# Mutating a minibinder against a winged helix-turn-helix regulator

The target, a winged helix-turn-helix transcriptional regulator from Cryptosporangium (possibly one domain of it): MLSETPDEDACAQVLGVISRIGNKWTMLVLGRLRTGPRHFGELRRSVTGISHRMLTLTLRDLEADGFVTRRADPPHVKYALTERGVRMLDSVLALAAIAIDKK

The starting minibinder, 63 residues long: DDEEEEVNGFTKREYIFSIGAIIFFLMREMAEKRGIELSKEDLEEIADFAFDVAKRMYRKAKA

The predicted pose of the binder on its target:
Amino acid sequence: MLSETPDEDACAQVLGVISRIGNKWTMLVLGRLRTGPRHFGELRRSVTGISHRMLTLTLRDLEADGFVTRRADPPHVKYALTERGVRMLDSVLALAAIAIDKK
Amino acid sequence: DDEEEEVNGFTKREYIFSIGAIIFFLMREMAEKRGIELSKEDLEEIADFAFDVAKRMYRKAKA
């Protein structure tokens, strides 16, 4: 069942994603989008301590990796979870359930 | 306390769980792309692996 190991490209891809989004800011931003799309200002106010530059970079990384998408809402934009982003948060919950059961 | 600094803005427990969740997600996603169905037992094995890797990464990031 584990004979289907990922190849070297898959391993590099995993490490790449971790290096880009495996930090406090990206996880907090993802969490804030769980309940629906948000404008940039709303996100910055809800994620205590994040700078304008850091939120900009965080959203870029999340969009590039396919977890977040931009929607035009002139004169602004809204940021929303993609289906992949929703599945990421679902995996967080699934992992938590497994960890609790092993207590 | 001051012996443990945050890694990527996380406490140790937050780091291990968050990195573990990312790995867990990516492994499930790779299985889906390859048409591999994962039993509950498979998911528990992947979770154990993800936590192991996250713990090792925490130690490296702290150094």
């Amino acid at each position: 069942m584990l004979s289907e190991t990922p190849d070297e490209d898959a391993c590099a891809q995993v490490l790449g994603v971790i290096s880009r989004i495996g930090n406090k800011w990206t996880m907090l931003v993802l969490g804030r989008l769980r309940t629906g799309p948000r404008h940039f200002g709303e996100l910055r106010r809800s994620v205590t301590g994040i700078s304008h530059r850091m939120l900009t970079l965080t959203l870029r990384d999340l969009e590039a990796d396919g977890f977040v998408t931009r929607r035009a809402d002139p004169p602004h934009v809204k940021y929303a979870l993609t289906e992949r982003g929703v599945r990421m948060l679902d995996s967080v919950l699934a992992l938590a359930a497994i960890a609790i059961d092993k207590k | 306390d001051d012996e443990e600094e945050e890694v990527n803005g996380f406490t140790k427990r937050e780091y291990i769980f968050s990195i573990g969740a990312i790995i867990f997600f990516l492994m499930r996603e790779m299985a889906e792309k390859r048409g591999i169905e994962l039993s509950k037992e498979d998911l528990e094995e992947i979770a154990d692996f993800a936590f192991d890797v996250a713990k090792r990464m925490y130690r490296k990031a702290k150094a």

The site was largely helical and hydrophobic. The binder's first helix lay across target residues from Val14 to Met27 and from Arg84 to Ile98, while its second reached Ile98, Ala99 and Lys102. Every structure and outcome here came from prediction, and none from a laboratory measurement. At each step, a script mutated the best design so far, called the incumbent.

## Step 1: Ser18Trp

Ser18, in the binder's first helix, only grazed the target's Met27. With tryptophan there, predicted affinity rose, and the variant became the incumbent. Trp18 lay against the target's Gly22, Met27, Leu30, Met88 and Val92 and hydrogen-bonded to the backbone of Ile21. The indole probably filled a hydrophobic hollow that serine left empty, while also providing an NH donor.

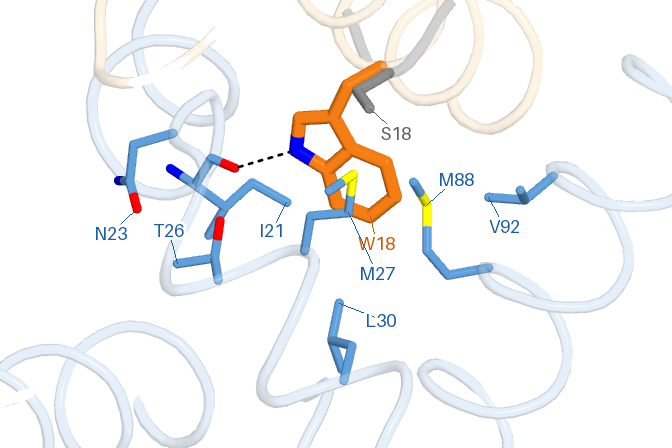
Ser18Trp near the target's Ile21, Met27, Leu30, Met88 and Val92, with the old side chain gray, the new one orange and target residues blue. In every panel, a dashed line is a polar contact in that particular model; the text goes by what most predictions agree on, which may be fewer bonds.

## Step 2: Leu26Val + Ala31Gly

In the first helix, Leu26 rested on the target's Val14 and Val17, and Ala31 brushed its Leu2. The pair was predicted to be harmful and was dropped. Val26 kept both partners and added the target's Gln13, while Gly31 made no stable contact. Both replacements favor helices less, which may have outweighed small contact gains nearby.

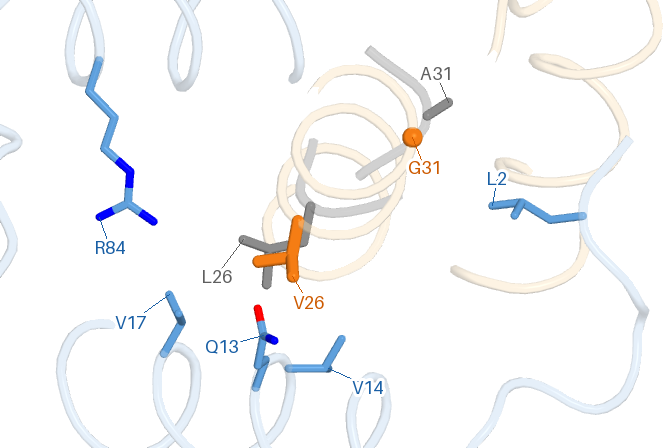
Leu26Val + Ala31Gly with the target's Leu2, Gln13, Val14 and Val17.

## Step 3: Ala21Leu + Ala47Ser

Ala21 in the first helix met the target's Val92, and Ala47 in the second met its Ile98. Predicted affinity fell sharply, so the incumbent stayed. Leu21 additionally reached the target's Leu95 and Ala96, but Ser47 lost its contact. The pose shifted, taking the binder's Phe17 off the target's Val92 and Leu95. Leucine may have crowded a snug spot, though serine could share the blame.

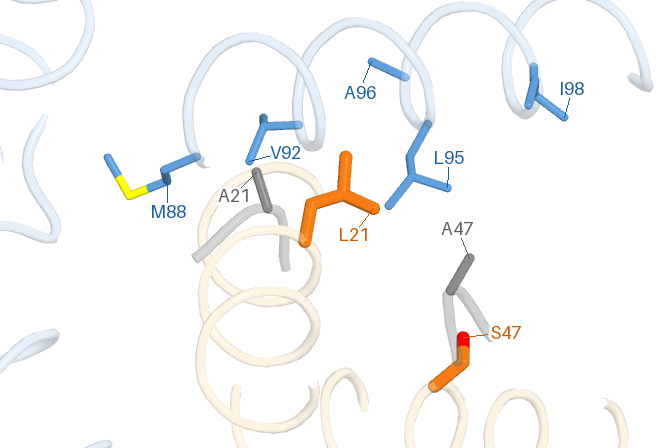
Ala21Leu + Ala47Ser with the target's Val92, Leu95, Ala96 and Ile98.

## Step 4: Trp18Gly

Trp18 held the hollow around the target's Met27, Leu30 and Met88. Substituting glycine was predicted to be very harmful, and tryptophan stayed. Only a faint contact with the target's Met27 remained. Losing the ring and its hydrogen bond likely explained the drop, perhaps compounded by a looser helix.

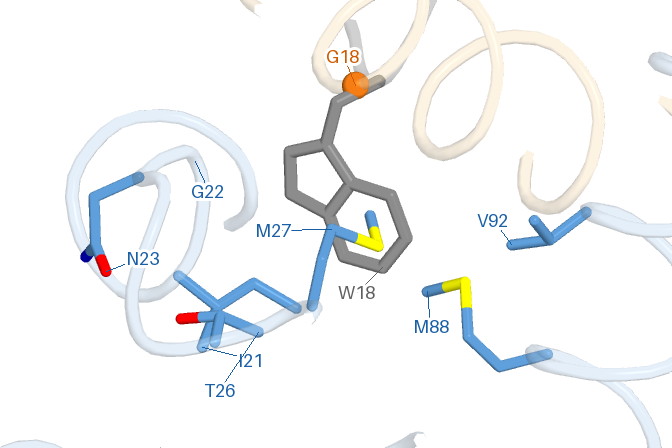
Trp18Gly with the target's Ile21, Met27, Met88 and Val92.

## Step 5: Phe25Leu + Leu43Ile

Phe25, in the first helix, nestled among the target's Phe67, Arg84, Arg87, Met88 and Ser91; Leu43, in the second, skimmed its Ile98. Predicted affinity fell steeply, and the variant was discarded. It could not be placed reliably on the target. Losing the well-surrounded ring was the likelier cause, but the mutations were not separated.

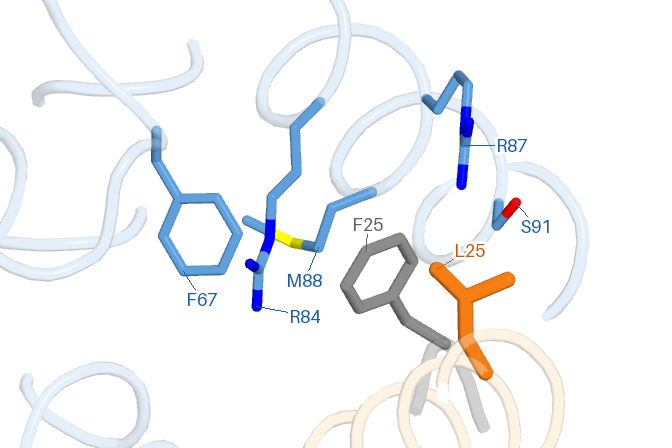
Phe25Leu with the target's Phe67, Arg84, Arg87, Met88 and Ser91.

## Step 6: Trp18Ala + Arg34Lys

Trp18 filled its hollow, while Arg34, farther along the helix, had no stable target partner. This combination was predicted to be harmful and was set aside. Ala18 just grazed the target's Met27, and Lys34 found no partner. Like serine and glycine, alanine was probably too small for the space.

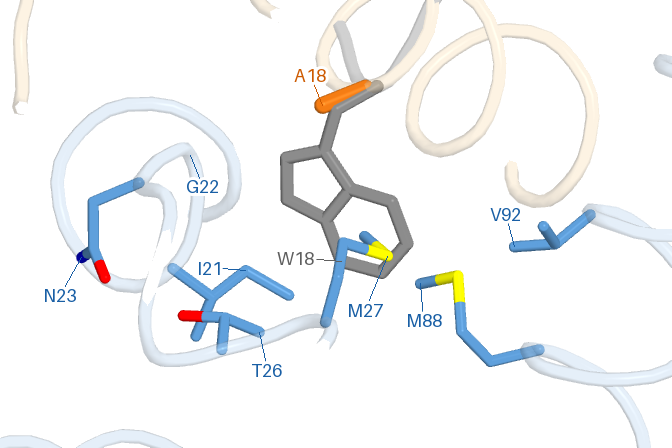
Trp18Ala with the target's Ile21, Met27, Met88 and Val92.

## Step 7: Phe10Ser + Glu44Trp

Phe10, in a binder loop, leaned on the target's Asn23, Lys24 and Met27; Glu44, in the second helix, brushed its Ile98. Predicted affinity fell, leaving the incumbent in place. Ser10 made no lasting contact, whereas Trp44 met the target's Ile98 and Lys102. The new packing may not have repaid the loss of a hydrophobic side chain in the loop.

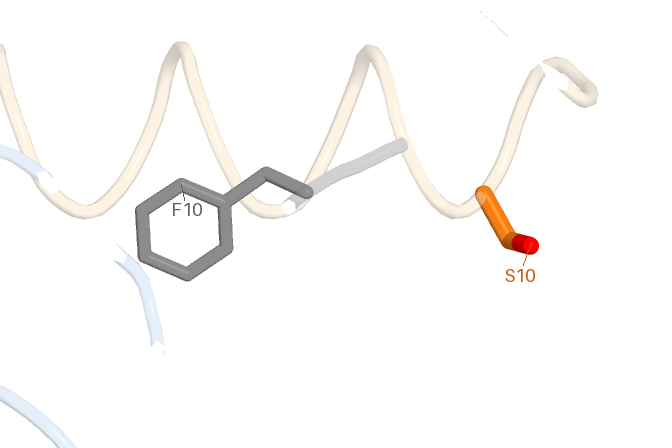
Phe10Ser, with the old binder laid onto the new pose and no target residue close enough to draw.

## Step 8: Arg13Glu

Arg13, in the first helix, had no lasting hold on the target. Reversing its charge was predicted to be harmless, but offered no clear gain and was not kept. Glu13 also lacked a partner, suggesting that charge mattered little here.

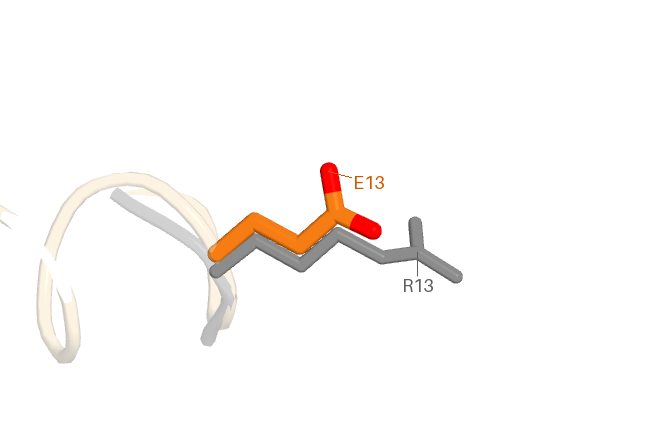
Arg13Glu, with no target residue close enough to draw.

## Step 9: Ile22Leu + Glu45Leu

Ile22, in the first helix, touched the target's Ile21 and Met88, while Glu45, in the second, had no stable partner. Together the mutations were predicted to be harmful, and neither was retained. Leu22 kept both contacts and added the target's Ile18; Leu45 stayed uninvolved. The contacts did not explain the decline.

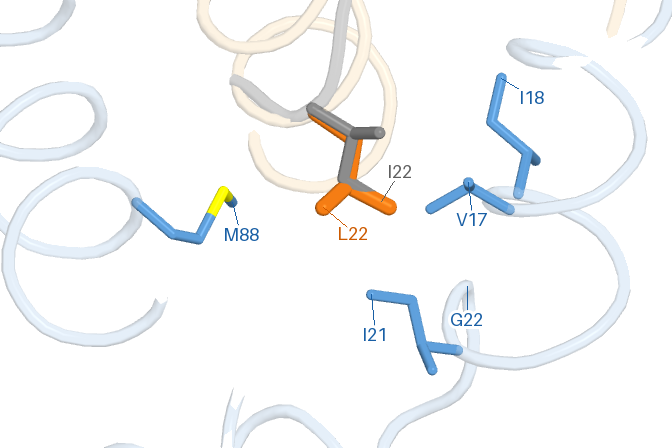
Ile22Leu with the target's Ile18, Ile21 and Met88.

## Step 10: Phe25Tyr + Asp42Glu

Phe25 sat beside the target's Phe67 and Met88, and Asp42, in the second helix, made no stable contact. A large fall in predicted affinity ruled the variant out. Tyr25 kept the same neighbors, and Glu42 gained none. The contacts offered no explanation, although the added hydroxyl may have been awkward to bury.

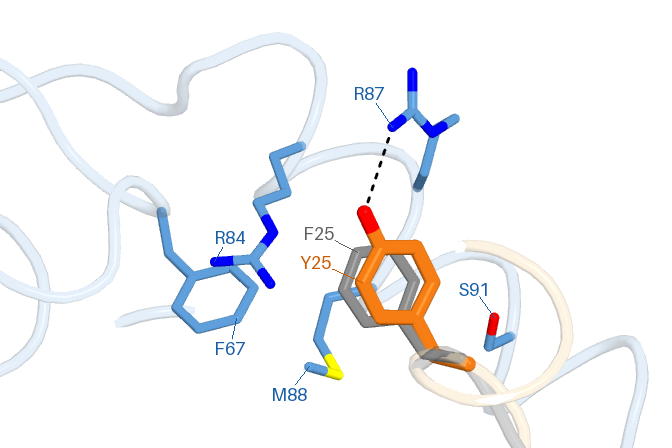
Phe25Tyr with the target's Phe67, Arg84, Arg87, Met88 and Ser91.

## Step 11: Glu5Lys + Lys62Ile

Neither Glu5, in the opening loop, nor Lys62, at the end of the second helix, engaged the target steadily. The pair was predicted to be helpful, and both passed into the new incumbent. Neither replacement gained a partner, so direct contacts could not account for the improvement.

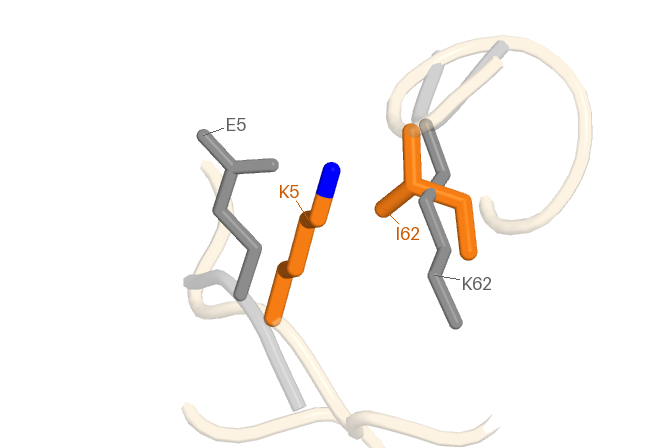
Glu5Lys + Lys62Ile, with no target residue close enough to draw.

## Step 12: Phe49Ile

Phe49, in the second helix, lightly touched the target's Leu2. Predicted affinity held about level, and the incumbent was retained. Ile49 lost that contact, which had presumably contributed little.

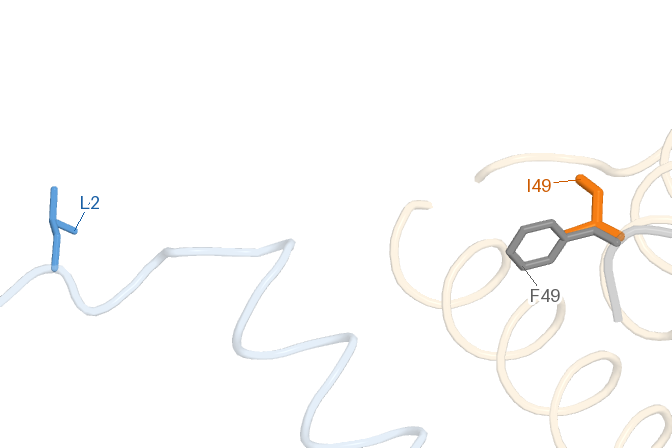
Phe49Ile with the target's Leu2.

## Step 13: Glu14Phe + Ile46Glu

Glu14, in the first helix, formed a salt bridge with the target's Lys24; Ile46, in the second, grazed its Leu2. Predicted affinity fell, and both mutations were dropped. Neither new residue held a target contact. The broken salt bridge may have mattered, or glutamate at 46 may have disturbed the binder's own packing.

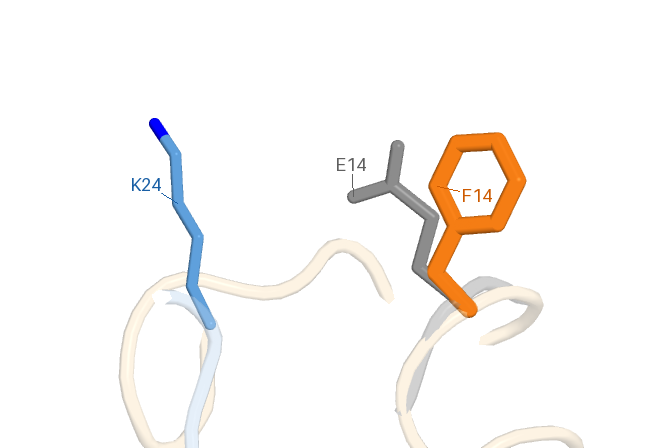
Glu14Phe with the target's Lys24.

## Step 14: Trp18Ile + Glu29Trp

Trp18 occupied its hollow, and Glu29, on the same helix, formed salt bridges with the target's Arg84 and Arg87. The variant was predicted to be severely harmful and went no further. No dependable bound arrangement emerged. Isoleucine lacks the indole's reach and donor, and tryptophan cannot replace a negative charge, so either loss could have contributed.

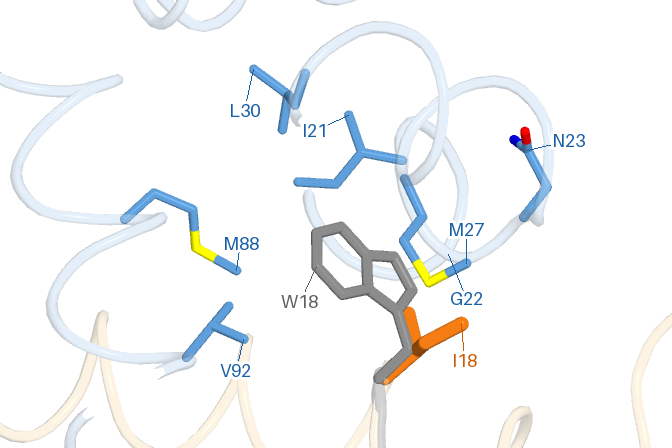
Trp18Ile, with the variant laid onto the earlier design's pose, near the target's Ile21, Met27, Leu30 and Met88.

## Step 15: Phe17Leu + Arg28Met

In the first helix, Phe17 covered the target's Val92, Leu95 and Ala96, and Arg28 hydrogen-bonded to its Ser91. These mutations lowered predicted affinity and were not adopted. Leu17 missed Ala96, Met28 only skimmed Ser91, and the binder's Phe24 lost the target's Ser91 and Ala94. Thinner packing and the missing hydrogen bond probably loosened the fit along this target helix.

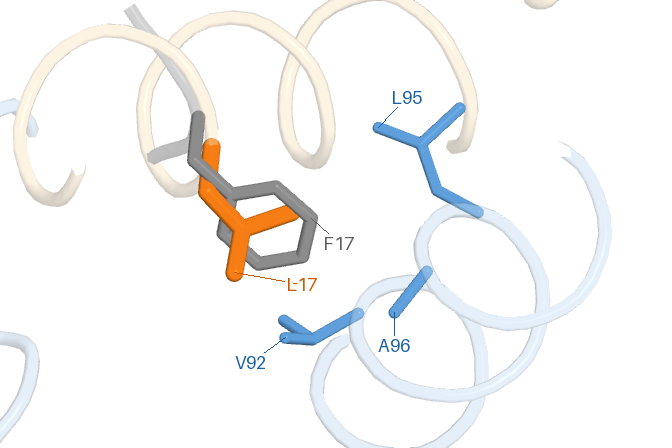
Phe17Leu with the target's Val92, Leu95 and Ala96.

## Step 16: Phe10Leu + Val53Gly

Phe10 rested against the target's Asn23, Lys24 and Met27, while Val53, in the second helix, had no stable partner. Predicted affinity rose, making this the incumbent. Leu10 kept the same neighbors, and Gly53 gained none. The binder's Met57 picked up the target's Leu15, while its Glu14 lost the bridge to Lys24, which was apparently dispensable here. Leucine seemed to supply packing that serine could not, but neither mutation could be credited alone.

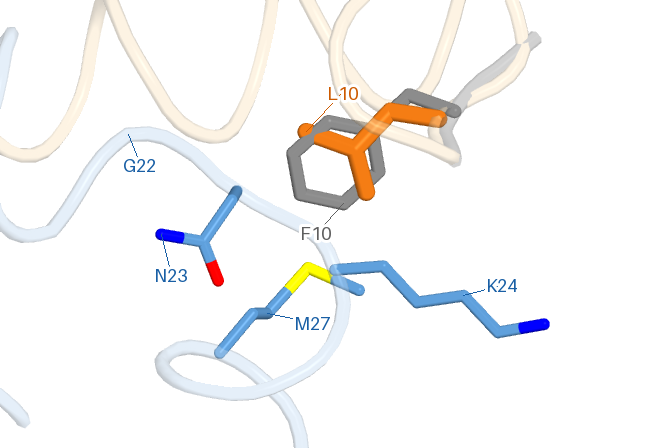
Phe10Leu with the target's Gly22, Asn23, Lys24 and Met27.

## The final design

The best design overall carried Glu5Lys + Phe10Leu + Ser18Trp + Val53Gly + Lys62Ile. Its predicted affinity was far above that of the start, and its interface was modelled with confidence.

Its sequence: DDEEKEVNGLTKREYIFWIGAIIFFLMREMAEKRGIELSKEDLEEIADFAFDGAKRMYRKAIA

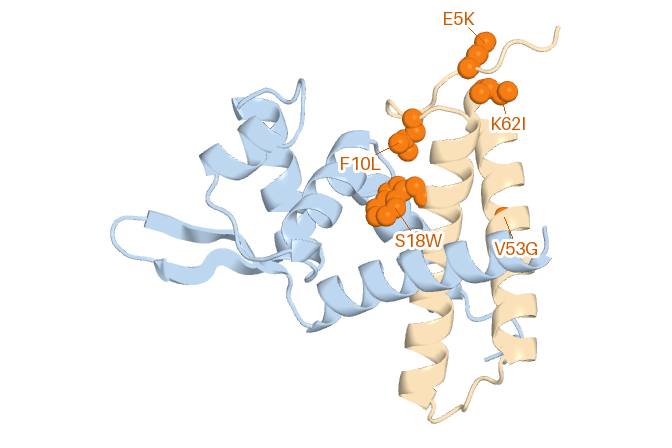
The final complex, with the target pale blue, the binder pale orange and side chains that differ from the start as orange spheres.

## What this target wants from a binder

The predictions most clearly favored tryptophan at binder position 18, filling the hollow by the target's Met27, Leu30, Met88 and Val92 and hydrogen-bonding to its Ile21 backbone. Serine and glycine both did worse in direct comparisons.

Evidence elsewhere at the interface came mostly from paired mutations and was less certain. It favored phenylalanine at binder positions 17 and 25, a hydrophobic residue at 10, and small alanines at 21 and 47, facing the target's Val92 and Ile98. It also supported keeping the binder's Ile22 and Leu26 on hydrophobic surface, Arg28 beside the target's Ser91, and Glu29 opposite its Arg84 and Arg87. The binder's Phe24 and Phe51, both on the target's Leu95, and its Asp48, paired with Lys102, also supported the modelled interface but were never varied.

The predictions argued against shrinking the aromatic residues at 17, 18 and 25, adding a hydroxyl at 25 or bulk at 21, and removing the charge at 29. They favored matching each side chain to its space, since extra contacts alone often failed to raise predicted affinity.